Mutating an antibody Fv against an N-acetyltransferase domain-containing protein

The target was an N-acetyltransferase domain-containing protein, or possibly one domain of it, with this sequence: MNIRKAELKDASAIRILMEQLGYPTEEGFIAKKLDSFSDRSDHKDLVYELEGKVLGFISLHFIPQIAFEVDYAVISYFVVDDDSRSLGIGKALEEHGTALAIERKCKRIMVHSNARRTDAHRFYLRQGFVEYPKDFVKFL

The starting Fv, numbered sequentially along each chain, was: VH: QVQLQESGPGLVKPSETLSLTCAVSGYSITKGGPLGWIRQPPGKGLEWIGSILVDGNAGYNPSLKSRVTISVDTSKNQFSLKLSSVTAADTAVYYCAGGELGSSGFANWGQGTLVTVSS VL: QSVLTQPPSVSAAPGQKVTISCSGSSSNIGSSSLSWYQQLPGTAPKKLIYDNSKRASGIPDRFSGSKSGTSATLGITGLQTGDEADYYCGTNDSGGDLVFGGGTKLEIK

Here is the predicted structure of the unmutated complex.
Amino acid sequence: MNIRKAELKDASAIRILMEQLGYPTEEGFIAKKLDSFSDRSDHKDLVYELEGKVLGFISLHFIPQIAFEVDYAVISYFVVDDDSRSLGIGKALEEHGTALAIERKCKRIMVHSNARRTDAHRFYLRQGFVEYPKDFVKFL
Amino acid sequence: QVQLQESGPGLVKPSETLSLTCAVSGYSITKGGPLGWIRQPPGKGLEWIGSILVDGNAGYNPSLKSRVTISVDTSKNQFSLKLSSVTAADTAVYYCAGGELGSSGFANWGQGTLVTVSS
Amino acid sequence: QSVLTQPPSVSAAPGQKVTISCSGSSSNIGSSSLSWYQQLPGTAPKKLIYDNSKRASGIPDRFSGSKSGTSATLGITGLQTGDEADYYCGTNDSGGDLVFGGGTKLEIK
Repeated sequence: MNIRKAELKDASAIRILMEQLGYPTEEGFIAKKLDSFSDRSDHKDLVYELEGKVLGFISLHFIPQIAFEVDYAVISYFVVDDDSRSLGIGKALEEHGTALAIERKCKRIMVHSNARRTDAHRFYLRQGFVEYPKDFVKFL
Repeated sequence: QVQLQESGPGLVKPSETLSLTCAVSGYSITKGGPLGWIRQPPGKGLEWIGSILVDGNAGYNPSLKSRVTISVDTSKNQFSLKLSSVTAADTAVYYCAGGELGSSGFANWGQGTLVTVSS
Repeated sequence: QSVLTQPPSVSAAPGQKVTISCSGSSSNIGSSSLSWYQQLPGTAPKKLIYDNSKRASGIPDRFSGSKSGTSATLGITGLQTGDEADYYCGTNDSGGDLVFGGGTKLEIK
């Protein structure tokens, strides 16, 4: 299987992918985050790896709800290496994340996409997502 | 020296399936670089058909997706294209191509083979 | 699907310089690495430039590539009659499609 749990050894590759997504950071920061998340059941960090190269990364959260017995799933970060986007990697990662949500009995999986990221919207629509009500942000 | 060679029938009847094979030599496709099919109708530009990784993950041109299958045979060091329900609009030179993980584009191309769809 | 726009043709004399443009959007050129291909008459495409500006193996330094924002440029200096060909840009888009430009015919007069 080419999709696996992100490990500390992936921190360098994940840093590069996060920079491509628009989140520049340090390798050490990523390593600390991966270590702190390694045993959590409500958070999954996954990589797509082929021939020793990490080509994609997806971060998922499972959010408990006071109104319902089951969690809902959120894609927090999702990036495929910019040279590898036409190879089905994004589809494979999203479908794996959806399968994890289904196994957890979630009824929906959500992603919050910036309105200016209309390019990413086509991928999500192709994957079966639908546009949903607006979010509001208050900076603190 | 890496070489790619397309093979298959040069004439296909309408409604039938176009089937091509790309034989790769001088390089093991198990090295995991992208393997692609691109076509060019006579006198026109390049059109991506689809790409595949050795693990079977593939991406396809949405305009062709319902009719296209690309597959890999690592034991023969080959990959293939099947395009079903062809029409005259599928007449083109068909190229197979190979790239490298982490680099843009296709570094190695076959010579191309003309496939004519005609009754 | 994304569209990459190239001029249909350009022309110049031997020894001169030309540039060939490729215009796209934030969803393709603005977010993905771009390649350039040369297609000599009757032959398969050949990769000239990859990762926006890197020359493929065996490509002379009179070929150069650059990218700014949502546009890319192929530069050819010291034009030779053997450079007469069609030139294509190509890139991935963020929707998961690979796209090529329509091609530019370079004529040497």

All the structures and outcomes that follow were computed, and none was checked by experiment.

Trial 1. We began with light L98→W, in CDR-L3, and predicted binding was improved. The leucine had only grazed target S86, and the tryptophan did no more. The differences lay elsewhere: heavy L101 gained packing against target L55, heavy S104 settled against target D83, and the backbone of light S33 formed a hydrogen bond to D83, while light S32 lost its bond to target R85. The larger ring may have acted indirectly, by adjusting how the neighboring loops sat. This design became the running best.

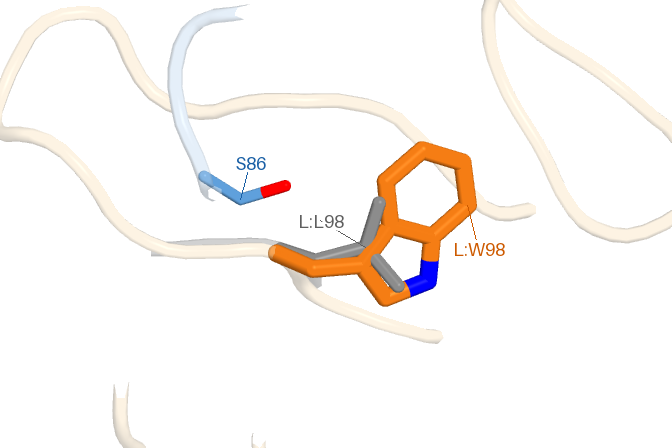
Light L98→W beside target S86, with the old side chain in gray, the new one in orange and target residues in blue. Only one of the repeated predictions is pictured each time, with dashes for its possible hydrogen bonds; some don't hold up in repeat predictions, and the text doesn't count them.

Trial 2. With light N92→D, also in CDR-L3, computed binding went sharply down. The asparagine had packed against target R85 and hydrogen-bonded to S86 and the backbone of the target's D83–S86 loop segment. The variant could not be placed on the target with confidence. Aspartate keeps the shape but trades a hydrogen-bond donor for a negative charge, and in this design that may have been too much charge near an acidic loop. The running best kept N92.

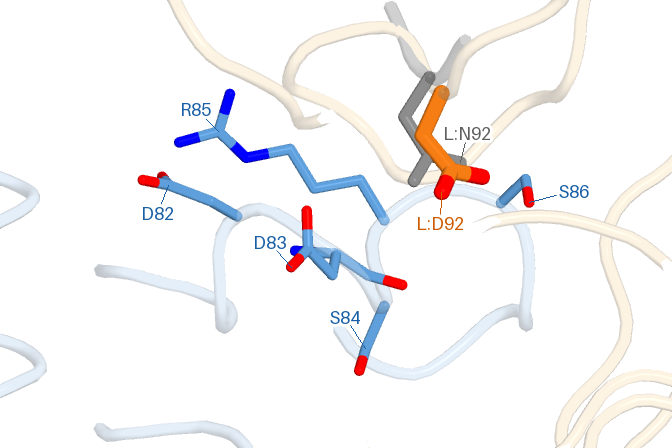
Light N92→D, laid onto the earlier design's pose, with target residues D82 through S86.

Trial 3. Heavy D55→G, in CDR-H2, made the modelled interaction much weaker. The aspartate had rested against target N2 and hydrogen-bonded to both N2 and Y48. Glycine has no side chain to accept such bonds, and it also loosens the backbone. Either effect could explain why no reliable complex emerged, and D55 stayed.

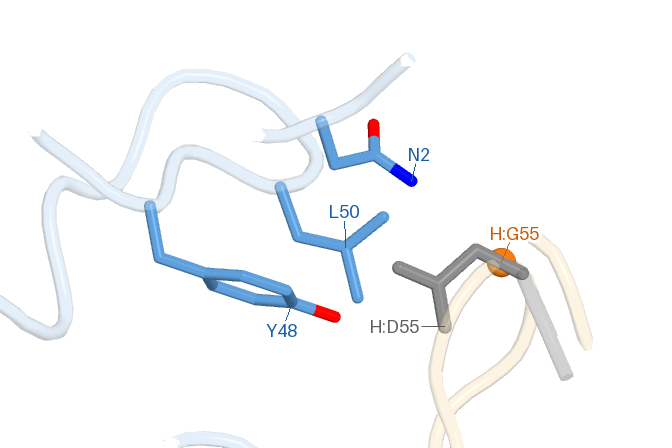
Heavy D55→G, laid onto the earlier design's pose, with target N2, Y48 and L50.

Trial 4. Next came heavy P34→A, in CDR-H1, which ranked far worse. The proline ring had packed against target L87, a nonpolar contact that suits a leucine in a loop. With alanine, the binding pose became uncertain. The smaller residue presumably offered L87 less surface and gave up proline's restraint on the backbone. We kept the proline.

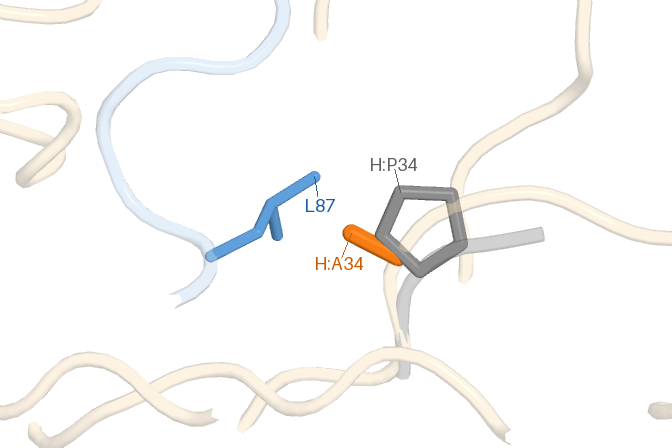
Heavy P34→A, laid onto the earlier design's pose, with target L87.

Trial 5. Light D97→G, in CDR-L3, was strongly disfavored by the calculation. The aspartate had formed a salt bridge with R126, on a target helix, and the glycine variant had no dependable pose. It is tempting to blame the missing charge, but glycine could also have changed the shape of the loop, and this trial could not separate those effects. D97 was retained.

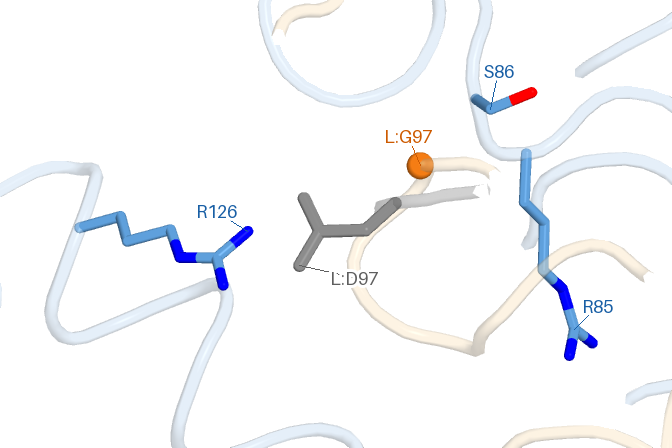
Light D97→G, laid onto the earlier design's pose, with target R85, S86 and R126.

Trial 6. Heavy G102→R, in CDR-H3, left predicted binding essentially unchanged. The glycine had only brushed target L55, D81, D83 and S84. The arginine packed against target K53, L55 and D81 and made a salt bridge with D81, which looked like a good chemical match. But heavy L101 lost its packing on L55, and heavy S104 lost its packing on D83. The gains and losses may have cancelled, and the running best stayed as it was.

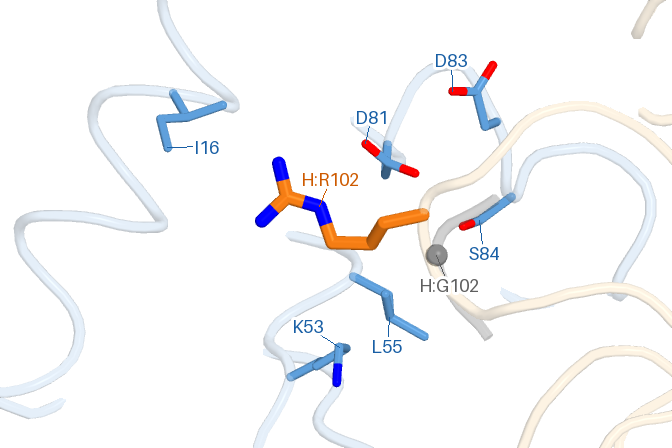
Heavy G102→R among target residues including K53, L55, D81 and D83.

Trial 7. After light D93→H, in CDR-L3, the design ranked about the same. The aspartate's salt bridge with target R122 gave way to glancing contacts between histidine and target R85, D119 and R122. Light S27 gained a hydrogen bond to D119, and light D97 lost its salt bridge with R126. These bridges therefore seemed dispensable here, which suggested that D97 contributed more than its charge. The mutation was not carried forward.

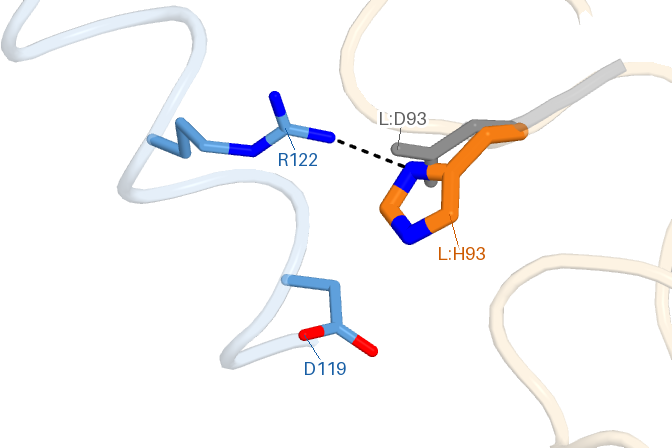
Light D93→H with target D119 and R122.

Trial 8. Heavy A58→N, in CDR-H2, greatly reduced predicted binding. The alanine had sat at the edge of contact with target L87 and G88, and the asparagine variant gave no trustworthy pose. Such faint contacts did not explain so large a loss. The amide may have fitted poorly there or disturbed the CDR, and we kept the alanine.

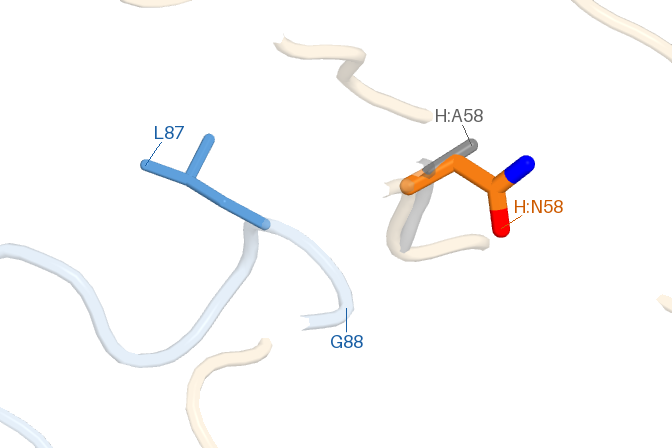
Heavy A58→N, laid onto the earlier design's pose, with target L87 and G88.

Trial 9. The modelled interaction got far weaker with heavy L101→V, in CDR-H3. The leucine had lain against L50, K53 and L55 on the target's strands, where the leucines and the hydrocarbon stem of the lysine offer a nonpolar surface. With valine, the complex could no longer be confidently modelled. Valine is also hydrophobic, but it is shorter and branches nearer the backbone, so reach and shape probably mattered. L101 remained.

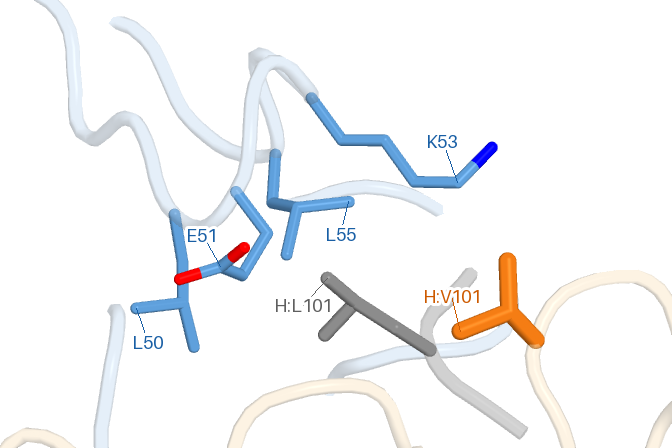
Heavy L101→V, laid onto the earlier design's pose, with target L50, E51, K53 and L55.

Trial 10. For light G96→S, in CDR-L3, computed binding stayed about level. The glycine had skimmed target R85 and S86, and the serine made no lasting contact with the target. Heavy L53 lost its packing on target Y48, and light N92 lost its hydrogen bond to the backbone of target D83, apparently at little cost. A small side chain was tolerated here but brought no benefit, so the running best kept glycine.

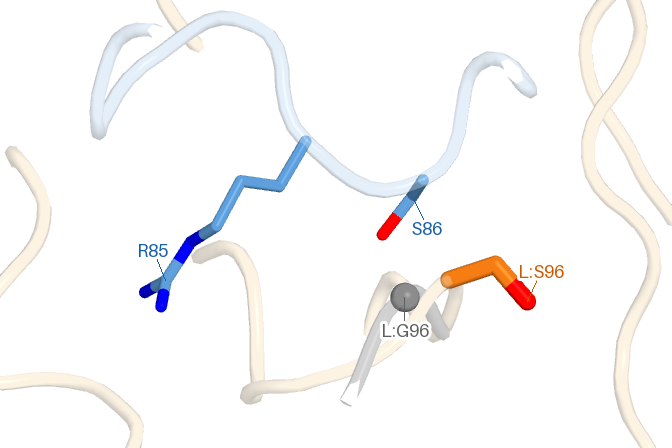
Light G96→S with target R85 and S86.

Trial 11. One position earlier, light G95→S ranked far worse. This glycine had hydrogen-bonded to target R126 through its backbone, and the variant's placement was unreliable. Serine has the same backbone groups, so the likely difficulty was geometric. The loop may have needed a conformation that favors glycine, or there may have been no room for a side chain against the helix. G95 was kept.

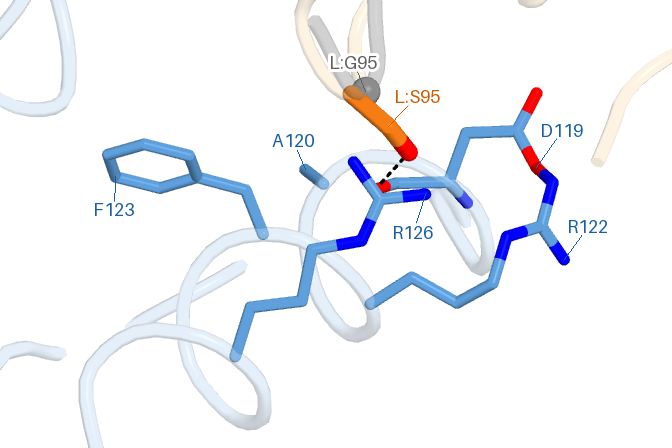
Light G95→S, laid onto the earlier design's pose, with target residues including D119, R122, F123 and R126.

Trial 12. Heavy A58→T produced no real change in predicted binding. Like alanine, threonine made only marginal contact with target L87 and G88. The position could thus accept a somewhat larger, polar residue, and the earlier result with asparagine probably reflected that residue's particular shape or backbone preferences. The running best continued with alanine.

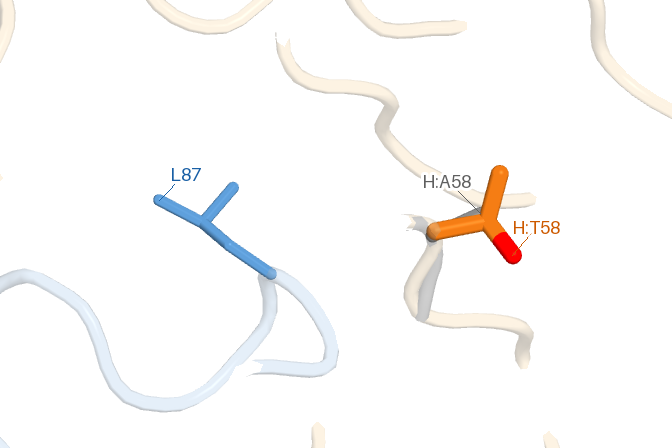
Heavy A58→T with target L87.

Trial 13. With light D51→Q, in CDR-L2, computed binding went up. The aspartate had placed its negative charge close to that of target D83. The neutral glutamine remained polar but made only a light contact with D83. Since no new bond appeared, relief of repulsion was the most plausible explanation. This became the running best, carrying light W98 and Q51.

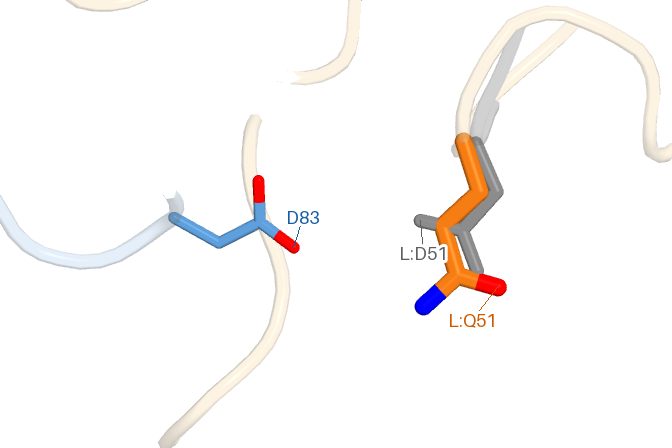
Light D51→Q with target D83.

Trial 14. We returned to light N92→D, and predicted binding was improved. The asparagine had hydrogen-bonded to the backbone of target D82 and D83. The aspartate gave up those bonds, kept the packing on target R85 and the bond to S86, and added a bond to the S86 backbone, as suits a good acceptor. The only sequence difference from trial 2 was light Q51. Perhaps the acidic target loop could tolerate an aspartate at light 51 or light 92, but not at both. D92 joined the running best.

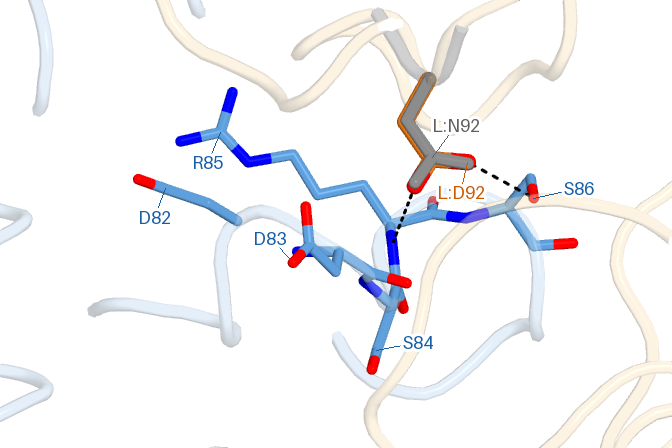
Light N92→D with target residues D82 through S86.

Trial 15. Heavy S103→V/S104→N, a pair in CDR-H3, made the modelled interaction stronger. Valine at 103 grazed target D83, as serine had, and asparagine at 104 packed against D83, again like its predecessor. Light D92 now lay close to D83, an unfavorable pairing of charges, so the contacts did not account for the gain. The larger residues may have fitted or steadied the loop better, but neither was tested alone. Both were carried into the running best.

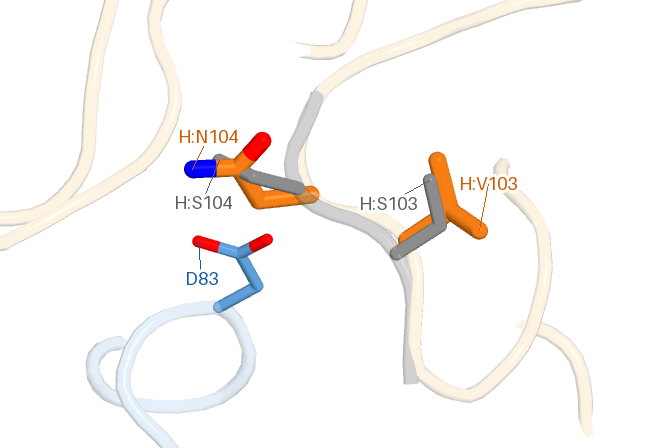
Heavy S103→V/S104→N with target D83.

Trial 16. Heavy L101→Q sent computed binding steeply down. The leucine had still been packed against target L50, K53 and L55, and the glutamine variant yielded no convincing pose. Glutamine has the length, but would bring a polar amide to a largely nonpolar patch. Taken with the valine result, this suggested that the site needed both leucine's shape and its hydrophobicity. The running best was left alone.

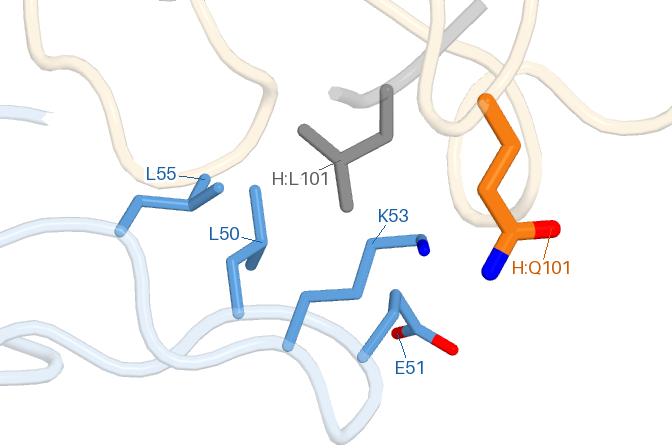
Heavy L101→Q, laid onto the earlier design's pose, with target L50, E51, K53 and L55.

The overall best was the design from trial 15, carrying light D51→Q/N92→D/L98→W and heavy S103→V/S104→N. It ranked far better than the start, and its interface was predicted with confidence.

Its sequence was: VH: QVQLQESGPGLVKPSETLSLTCAVSGYSITKGGPLGWIRQPPGKGLEWIGSILVDGNAGYNPSLKSRVTISVDTSKNQFSLKLSSVTAADTAVYYCAGGELGVNGFANWGQGTLVTVSS VL: QSVLTQPPSVSAAPGQKVTISCSGSSSNIGSSSLSWYQQLPGTAPKKLIYQNSKRASGIPDRFSGSKSGTSATLGITGLQTGDEADYYCGTDDSGGDWVFGGGTKLEIK

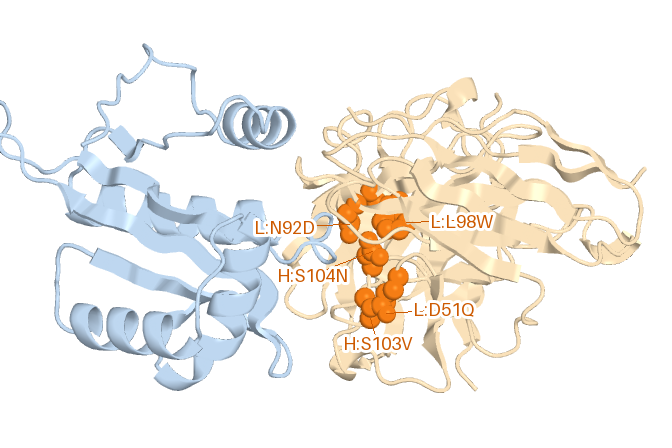
The final complex, with the target in pale blue, the binder in pale orange and the side chains that differ from the start as orange spheres.

So what did this target want from a binder? On the heavy side, the predictions favored well-fitted nonpolar residues: L101 against target L50, K53 and L55, P34 against target L87, and L53 against target Y48, L50, L87 and I89, although L53 was never mutated. Beside them, heavy D55 supplied hydrogen bonds to target N2 and Y48, with heavy N57 also bonding to Y48.

Around target D83, the predictions favored mostly neutral partners, namely light Q51 and the heavy V103/N104 pair. Light D92 was favored beside target R85 and S86, but only once the charge at light 51 was gone. Tryptophan was preferred to leucine at light 98, probably for indirect reasons. At the target helix bearing R126, the calculation favored keeping light G95 and D97, while light 93 could give up its salt bridge with little effect.

The predictions argued against aspartates at both light 51 and 92, a shorter or polar residue at heavy 101, trimming heavy P34, heavy D55 or light D97, serine at light 95, and asparagine at heavy 58. And a new salt bridge, as at heavy 102, did not by itself mean better predicted binding.